# A helical minibinder against a bacterial pyrophosphokinase

The target was bacterial 2-amino-4-hydroxy-6-hydroxymethyldihydropteridine pyrophosphokinase: MSKMIEISISLGSNINPKNNLIKANELIREKFNFIDSSNIYSSKSAGFQGNDFLNQVTICSTNLKFDKVITTLKEIESFMGRKKEKKKFSDRLIDLDLLTYGNEIIENNGKEVPHKDIEKYSFVLVPLAEVLPNNIHPKLGLSFVNLLEIKNFESEVTKLS

We began with this 63-residue minibinder: NFTPEELNFMQRVEWLARRYGVEAVAEWYYENGFGEEEYQLVKEVLSPEQTEEFLKALEELKQ

In silico complex, binder last:
Amino acid sequence: MSKMIEISISLGSNINPKNNLIKANELIREKFNFIDSSNIYSSKSAGFQGNDFLNQVTICSTNLKFDKVITTLKEIESFMGRKKEKKKFSDRLIDLDLLTYGNEIIENNGKEVPHKDIEKYSFVLVPLAEVLPNNIHPKLGLSFVNLLEIKNFESEVTKLS
Amino acid sequence: NFTPEELNFMQRVEWLARRYGVEAVAEWYYENGFGEEEYQLVKEVLSPEQTEEFLKALEELKQ
Repeated sequence: MSKMIEISISLGSNINPKNNLIKANELIREKFNFIDSSNIYSSKSAGFQGNDFLNQVTICSTNLKFDKVITTLKEIESFMGRKKEKKKFSDRLIDLDLLTYGNEIIENNGKEVPHKDIEKYSFVLVPLAEVLPNNIHPKLGLSFVNLLEIKNFESEVTKLS
Repeated sequence: NFTPEELNFMQRVEWLARRYGVEAVAEWYYENGFGEEEYQLVKEVLSPEQTEEFLKALEELKQ
């Protein structure tokens, strides 16, 4: 029997972002066994510029190995986004990052879990701590809710209802 | 020193630069009509070399 592994996936979008988050989650559900999603969080631009970066974390289970999960997420990104021949003005419809793969610590081909973004960015940690508050960051030894308290990130993003 | 909104802005600059490069920061900055206050936040995050790249990319977008 294949062992199921819990994974957490960070989703981000700033182009038609509510619709692109919905579409990305539909594709994620086709590839992995869906468990839960956080609320959507907004990163307000300075001033009244209503450029909404929206972020969300989705939790799934899978029997796929780490490398296959990584390539699957890349395939979803590619399917949704236009491919750029040159990186001048990319269409960034969706950004998908694997945050955790069970409790494993893996570094392979420039990808790693637990993802470095977890402790760096409010728009990653806040939604992650919403859905996995008591899970332990395998490297840091802190629960995500405790890490959130230490970082004091919660005021930096806005939950959308 | 920085407000929550300023810290969030700076995190977005760093994330964009790391994931897509400095040209993406300039594109985002230009498309949103950001001004002097935001530029100072960009400078707080980017290295001097990256800031030069940002300014170059921004100048090209204005043309």

Let's start with the site. The binder's first helix laid R12 and W15 against an aromatic patch formed by target F53, Y121 and F123. Toward one end, binder Q11 hydrogen-bonded to target S122 and E156. Toward the other, binder R19 and Y20 met acidic target residues, including D95. The second helix reached the target's loops around N51 and F89.

Every structure and binding effect here came from calculation, with nothing measured. Each candidate was compared with the best design up to that point, which I'll call the reference.

## Beside target S43

First, N8V: predicted binding went up. On the first helix, the asparagine had hydrogen-bonded to target S43 and the backbone of E156. Valine gave up both bonds, stayed against S43 and added target F123, so nonpolar packing was probably worth more here than those polar links. This candidate became the reference.

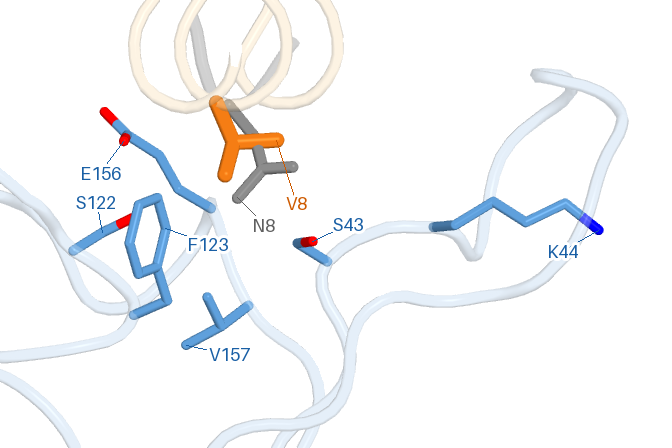
N8V near target S43, F123 and E156, with the old side chain gray, the new one orange and target residues blue. Throughout, dashed lines are the polar contacts of just the one model drawn; the text follows the consensus of the predictions, so the two can differ.

## Around target F53 and F89

Once A24G was made, the modelled interaction was strengthened. This second-helix alanine had rested against target F89, which glycine only grazed, and binder R19 lost a hydrogen bond to the backbone of target L96. Those losses don't explain a gain, though removing the methyl may have given F89 room. G24 was carried forward.

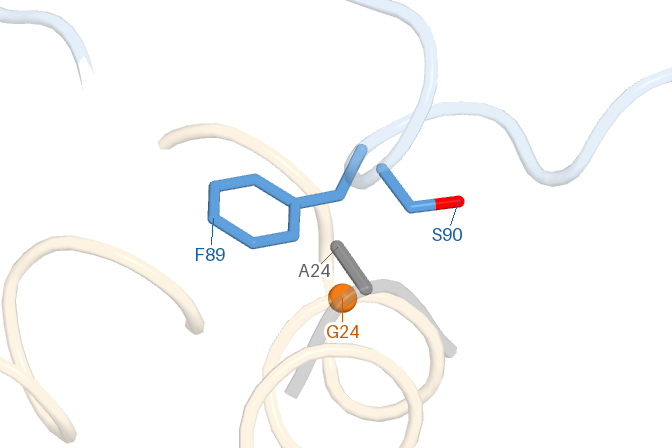
A24G beside target F89 and S90.

What E31Q did, basically, was leave predicted binding as it was. Farther along the second helix, glutamate had brushed target S90, and glutamine brushed N14 and F89 as well. With such faint contacts, the charge seemed to matter little, and the reference kept E31.

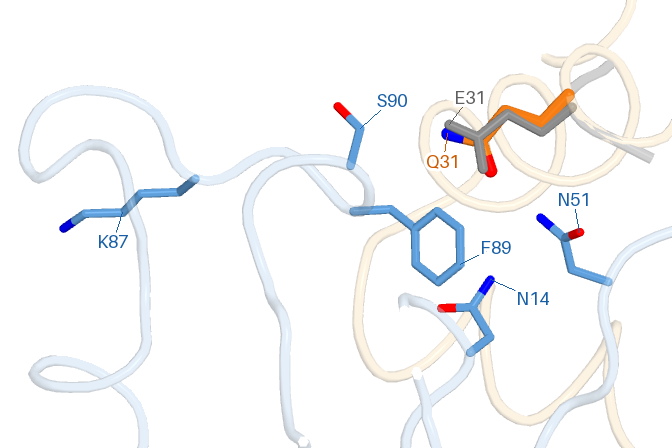
E31Q with target N14, F89 and S90.

With W28M in place, the binder was predicted to underperform the reference. Both side chains lay against target F89 from the second helix, but binder V8 lost its packing with target F123. A flexible methionine may have braced the interface less well than a rigid ring. W28 stayed.

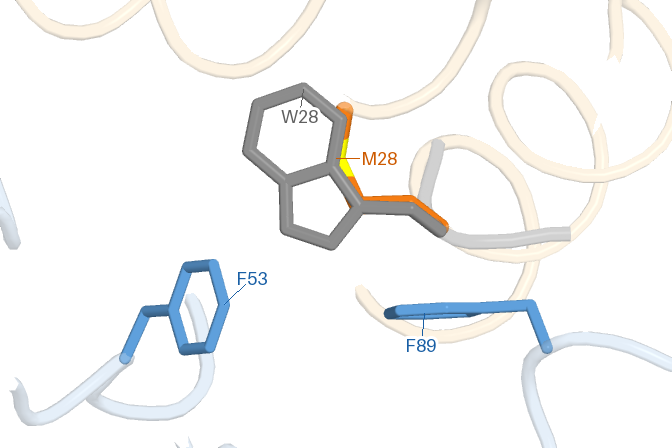
W28M near target F53 and F89.

Next, L16F: computed binding went down. In the reference, this first-helix leucine leaned on target F89, and phenylalanine reached both F89 and F53. So the added contact bought nothing, perhaps because the larger ring crowded an already aromatic neighborhood. Leucine was retained.

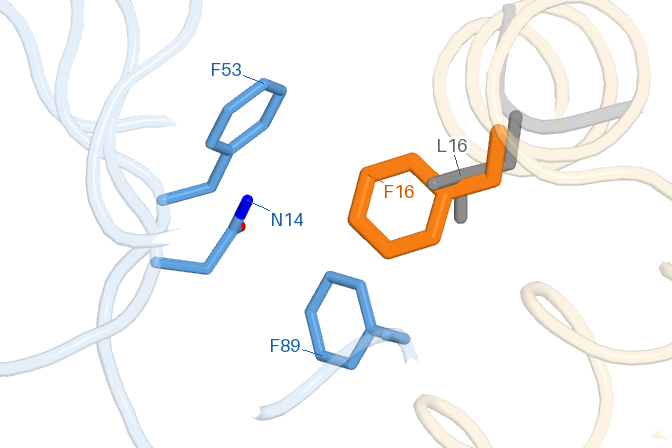
L16F among target N14, F53 and F89.

## Along target Y121 and E156

Once E14Y was made, the predicted interaction was severely undermined. The first-helix glutamate had lain against target Y121, whereas the tyrosine candidate could not be placed reliably on the target. A bulky ring may not have fitted, but there were no trustworthy new contacts to check. The change was dropped.

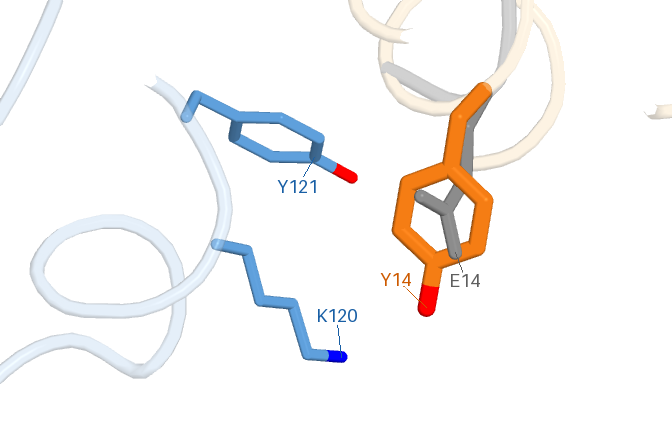
E14Y laid onto the earlier design's pose, beside target K120 and Y121.

What L7R/R18D did was boost predicted binding. Both changes were on the first helix. Arginine at position 7 kept leucine's packing against target E156 and added a salt bridge to it. Binder R18 had formed a salt bridge with target D117 and a hydrogen bond with Y121, but had also sat near the target's positive K120. Aspartate made no lasting contact.

The gain could have come from the new salt bridge, from relieved repulsion, or from both, since neither change was tested alone. The pair joined the reference.

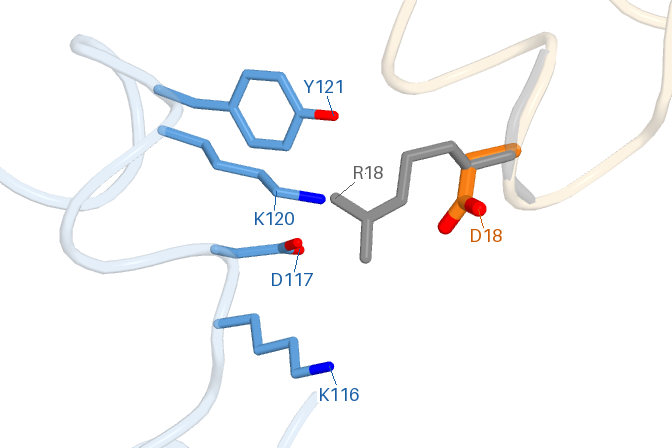
R18D with target D117, K120 and Y121.

With R7K/V8E in place, the modelled binder fell far short of the reference. Lysine moved position 7's salt bridge from target E156 to E154. Glutamate hydrogen-bonded to target S43 but lacked valine's packing with F123 and E156. Binder Q11 also lost its bond to target E156, while binder F34 gained contact with target F48.

Putting an acid near target E156 plausibly disturbed this corner, although I can't separate the two changes. Neither was kept.

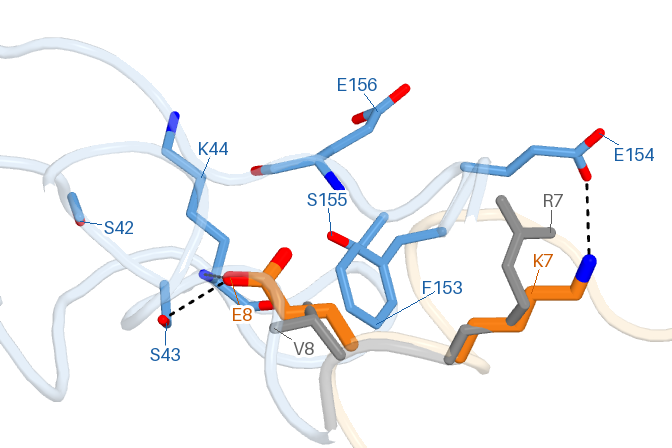
R7K/V8E near target S43, E154 and E156.

As for E14L/E38M, predicted binding stayed put. Leucine only skimmed target Y121, where glutamate had packed, and on the third helix methionine preserved glutamate's contact with target F48. Apparently neither acid was essential, so lost charge was an unlikely explanation for E14Y. The reference stood.

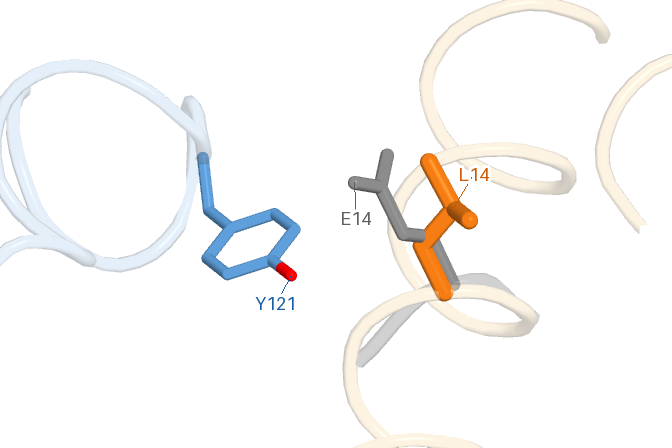
E14L beside target Y121.

## The first helix's opening turns

Once F9L was made, the computed interaction remained much as in the reference. Leucine rested on target F48 just as phenylalanine had, suggesting that this contact did not require a second aromatic ring. F9 stayed.

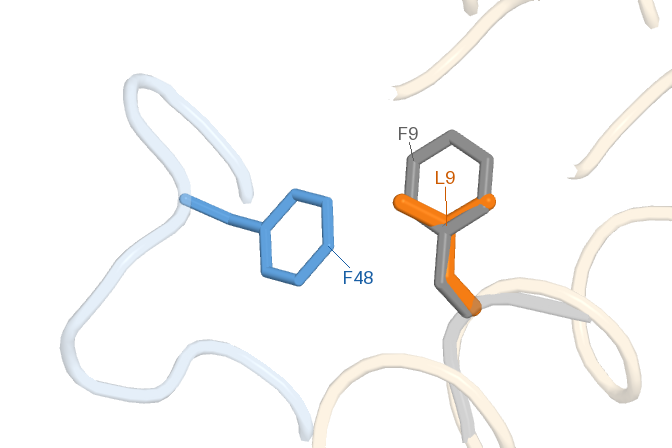
F9L next to target F48.

What R7H did, essentially, was leave expected binding unchanged. Histidine still lay against target E156, with a hydrogen bond replacing the salt bridge, and binder Q11 gained a bond to the backbone of target K120. A polar partner for E156 seemed sufficient, but the reference kept arginine.

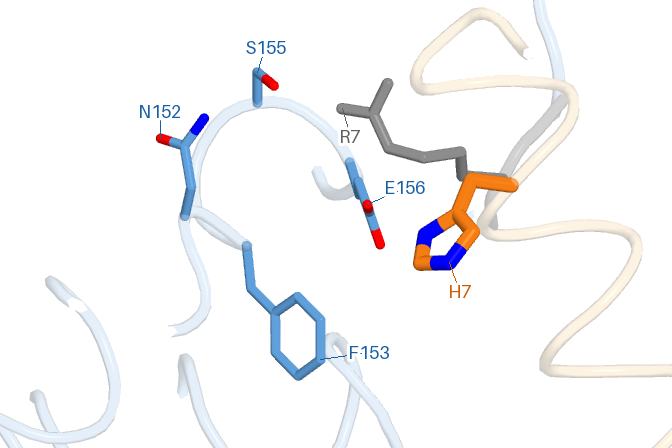
R7H near target S155 and E156.

With E5D in place, the binder was predicted to match the reference. Glutamate had only grazed target S45 and F48, while the shorter aspartate settled against A46. Elsewhere, binder E27 lost its packing with target F89. These small shifts may have offset each other, and E5 remained.

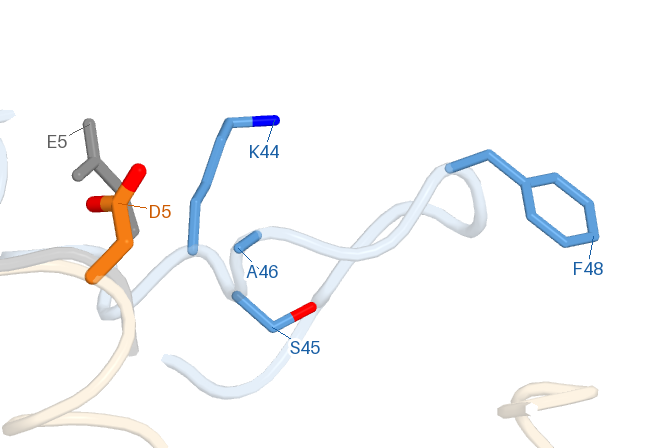
E5D with target S45, A46 and F48.

## From the outer loops to the aromatic patch

Now E27R/F34N: computed binding held steady. On the second helix, arginine kept glutamate's contact with target F89 but lost its hydrogen bond to the backbone of S90. In the binder's following loop, position 34 traded a light touch on target Q49 for similar ones on S45 and G47. Both positions looked tolerant, at least together, and neither change was adopted.

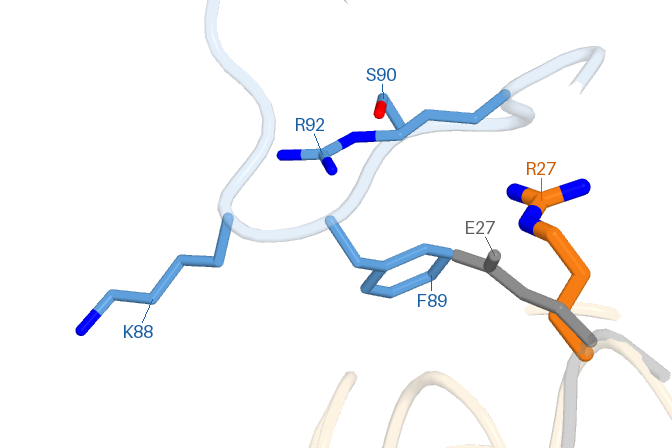
E27R beside target F89 and S90.

Once Q11N was made, the modelled interaction was badly weakened. Asparagine still met target Y121 from the first helix, but lost glutamine's hydrogen bonds to target E156 and to the side chain and backbone of S122. Binder V8 also came off target S43, and a new bond from binder E14 to target Y121 did not compensate.

Notice that the amide group was the same. With one methylene fewer, it probably could not reach its partners. Q11 stayed.

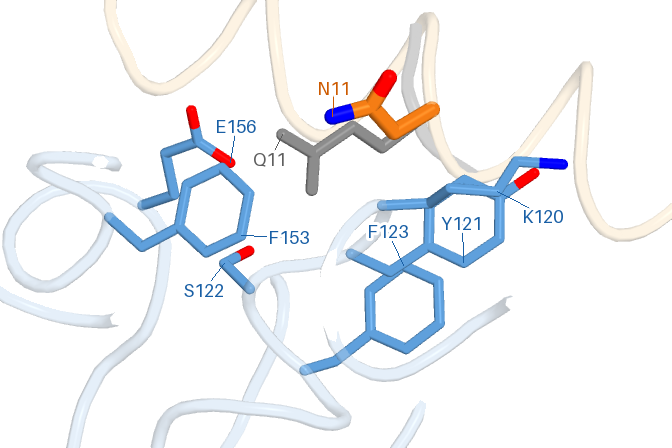
Q11N among target Y121, S122 and E156.

What W28F did was leave predicted binding about level. Phenylalanine sat against target F53, which tryptophan scarcely reached in this reference. Binder F9 gained contact with target A46, while binder V8 lost its packing with target S43. Set beside the methionine result, this suggested a preference for a ring at position 28. The reference retained tryptophan.

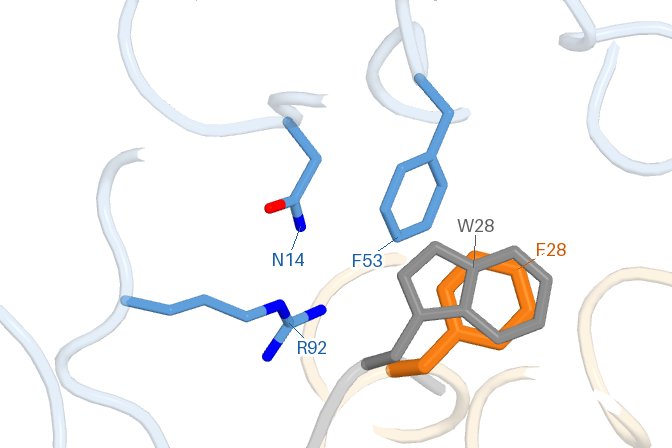
W28F near target N14, F53 and R92.

With L16P in place, the binder was predicted to trail the reference by a wide margin. Leucine had only lightly touched target F53, yet the proline candidate had no dependable bound arrangement. Proline lacks a backbone amide hydrogen, and it likely distorted the helix right beside binder W15. The change was discarded.

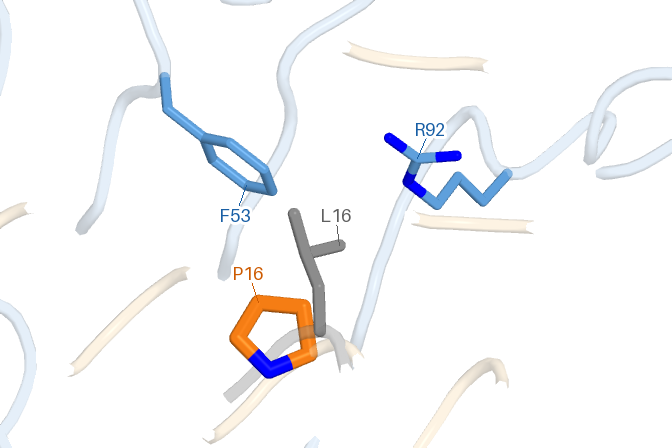
L16P laid onto the earlier design's pose, near target F53 and R92.

## The rim at target F48

On E6I: predicted binding stayed where it was. Early in the first helix, glutamate had made no consistent target contact, and isoleucine merely brushed target F48. Like charges also drew close elsewhere, binder D18 to target D117 and binder R19 to target R92, with no evident net cost. Position 6 seemed peripheral, and E6 remained.

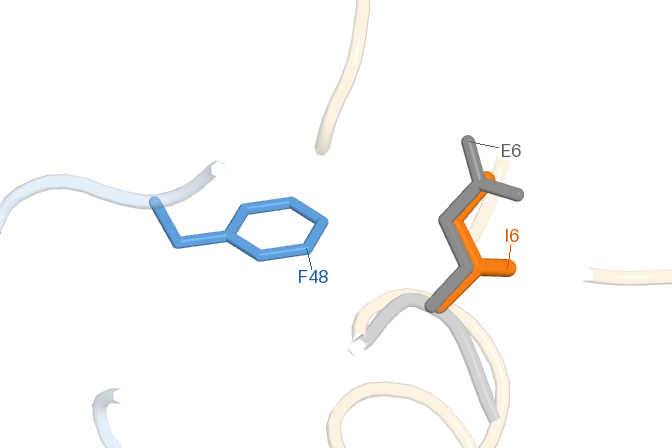
E6I beside target F48.

## The whole interface

The best design overall carried L7R/N8V/R18D/A24G. Its interface was modelled with confidence, and it was predicted to bind far better than the start.

Its sequence was: NFTPEERVFMQRVEWLADRYGVEGVAEWYYENGFGEEEYQLVKEVLSPEQTEEFLKALEELKQ

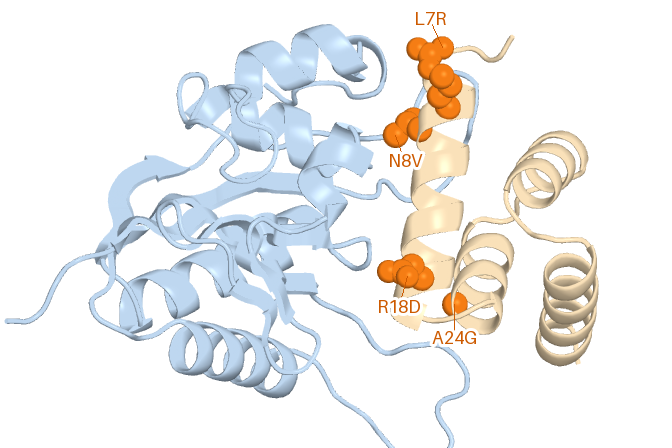
The final complex, with the target pale blue, the binder pale orange and side chains that differ from the start as orange spheres.

So what did this target want? The predictions favored an intact first helix carrying most of the interface: arginine or histidine at position 7 facing target E156, a compact nonpolar valine at 8 against target S43 and F123, and glutamine at 11, long enough to bond with target S122 and E156.

Binder R12 and W15 covered the aromatic patch, while binder R19 paired with target D97 and D117 and binder Y20 bonded to target D95. These four were never varied, so their case rested on contacts alone.

Around that core, the predictions favored leucine at binder position 16, glycine at 24 and an aromatic ring at 28. Aspartate at 18 earned its place only alongside the change at 7. Positions 5, 6, 9, 27, 31, 34 and 38 tolerated what was tried. The things to avoid, as modelled, were a shorter amide at 11, tyrosine at 14, phenylalanine or proline at 16, methionine at 28, and lysine at 7 combined with glutamate at 8.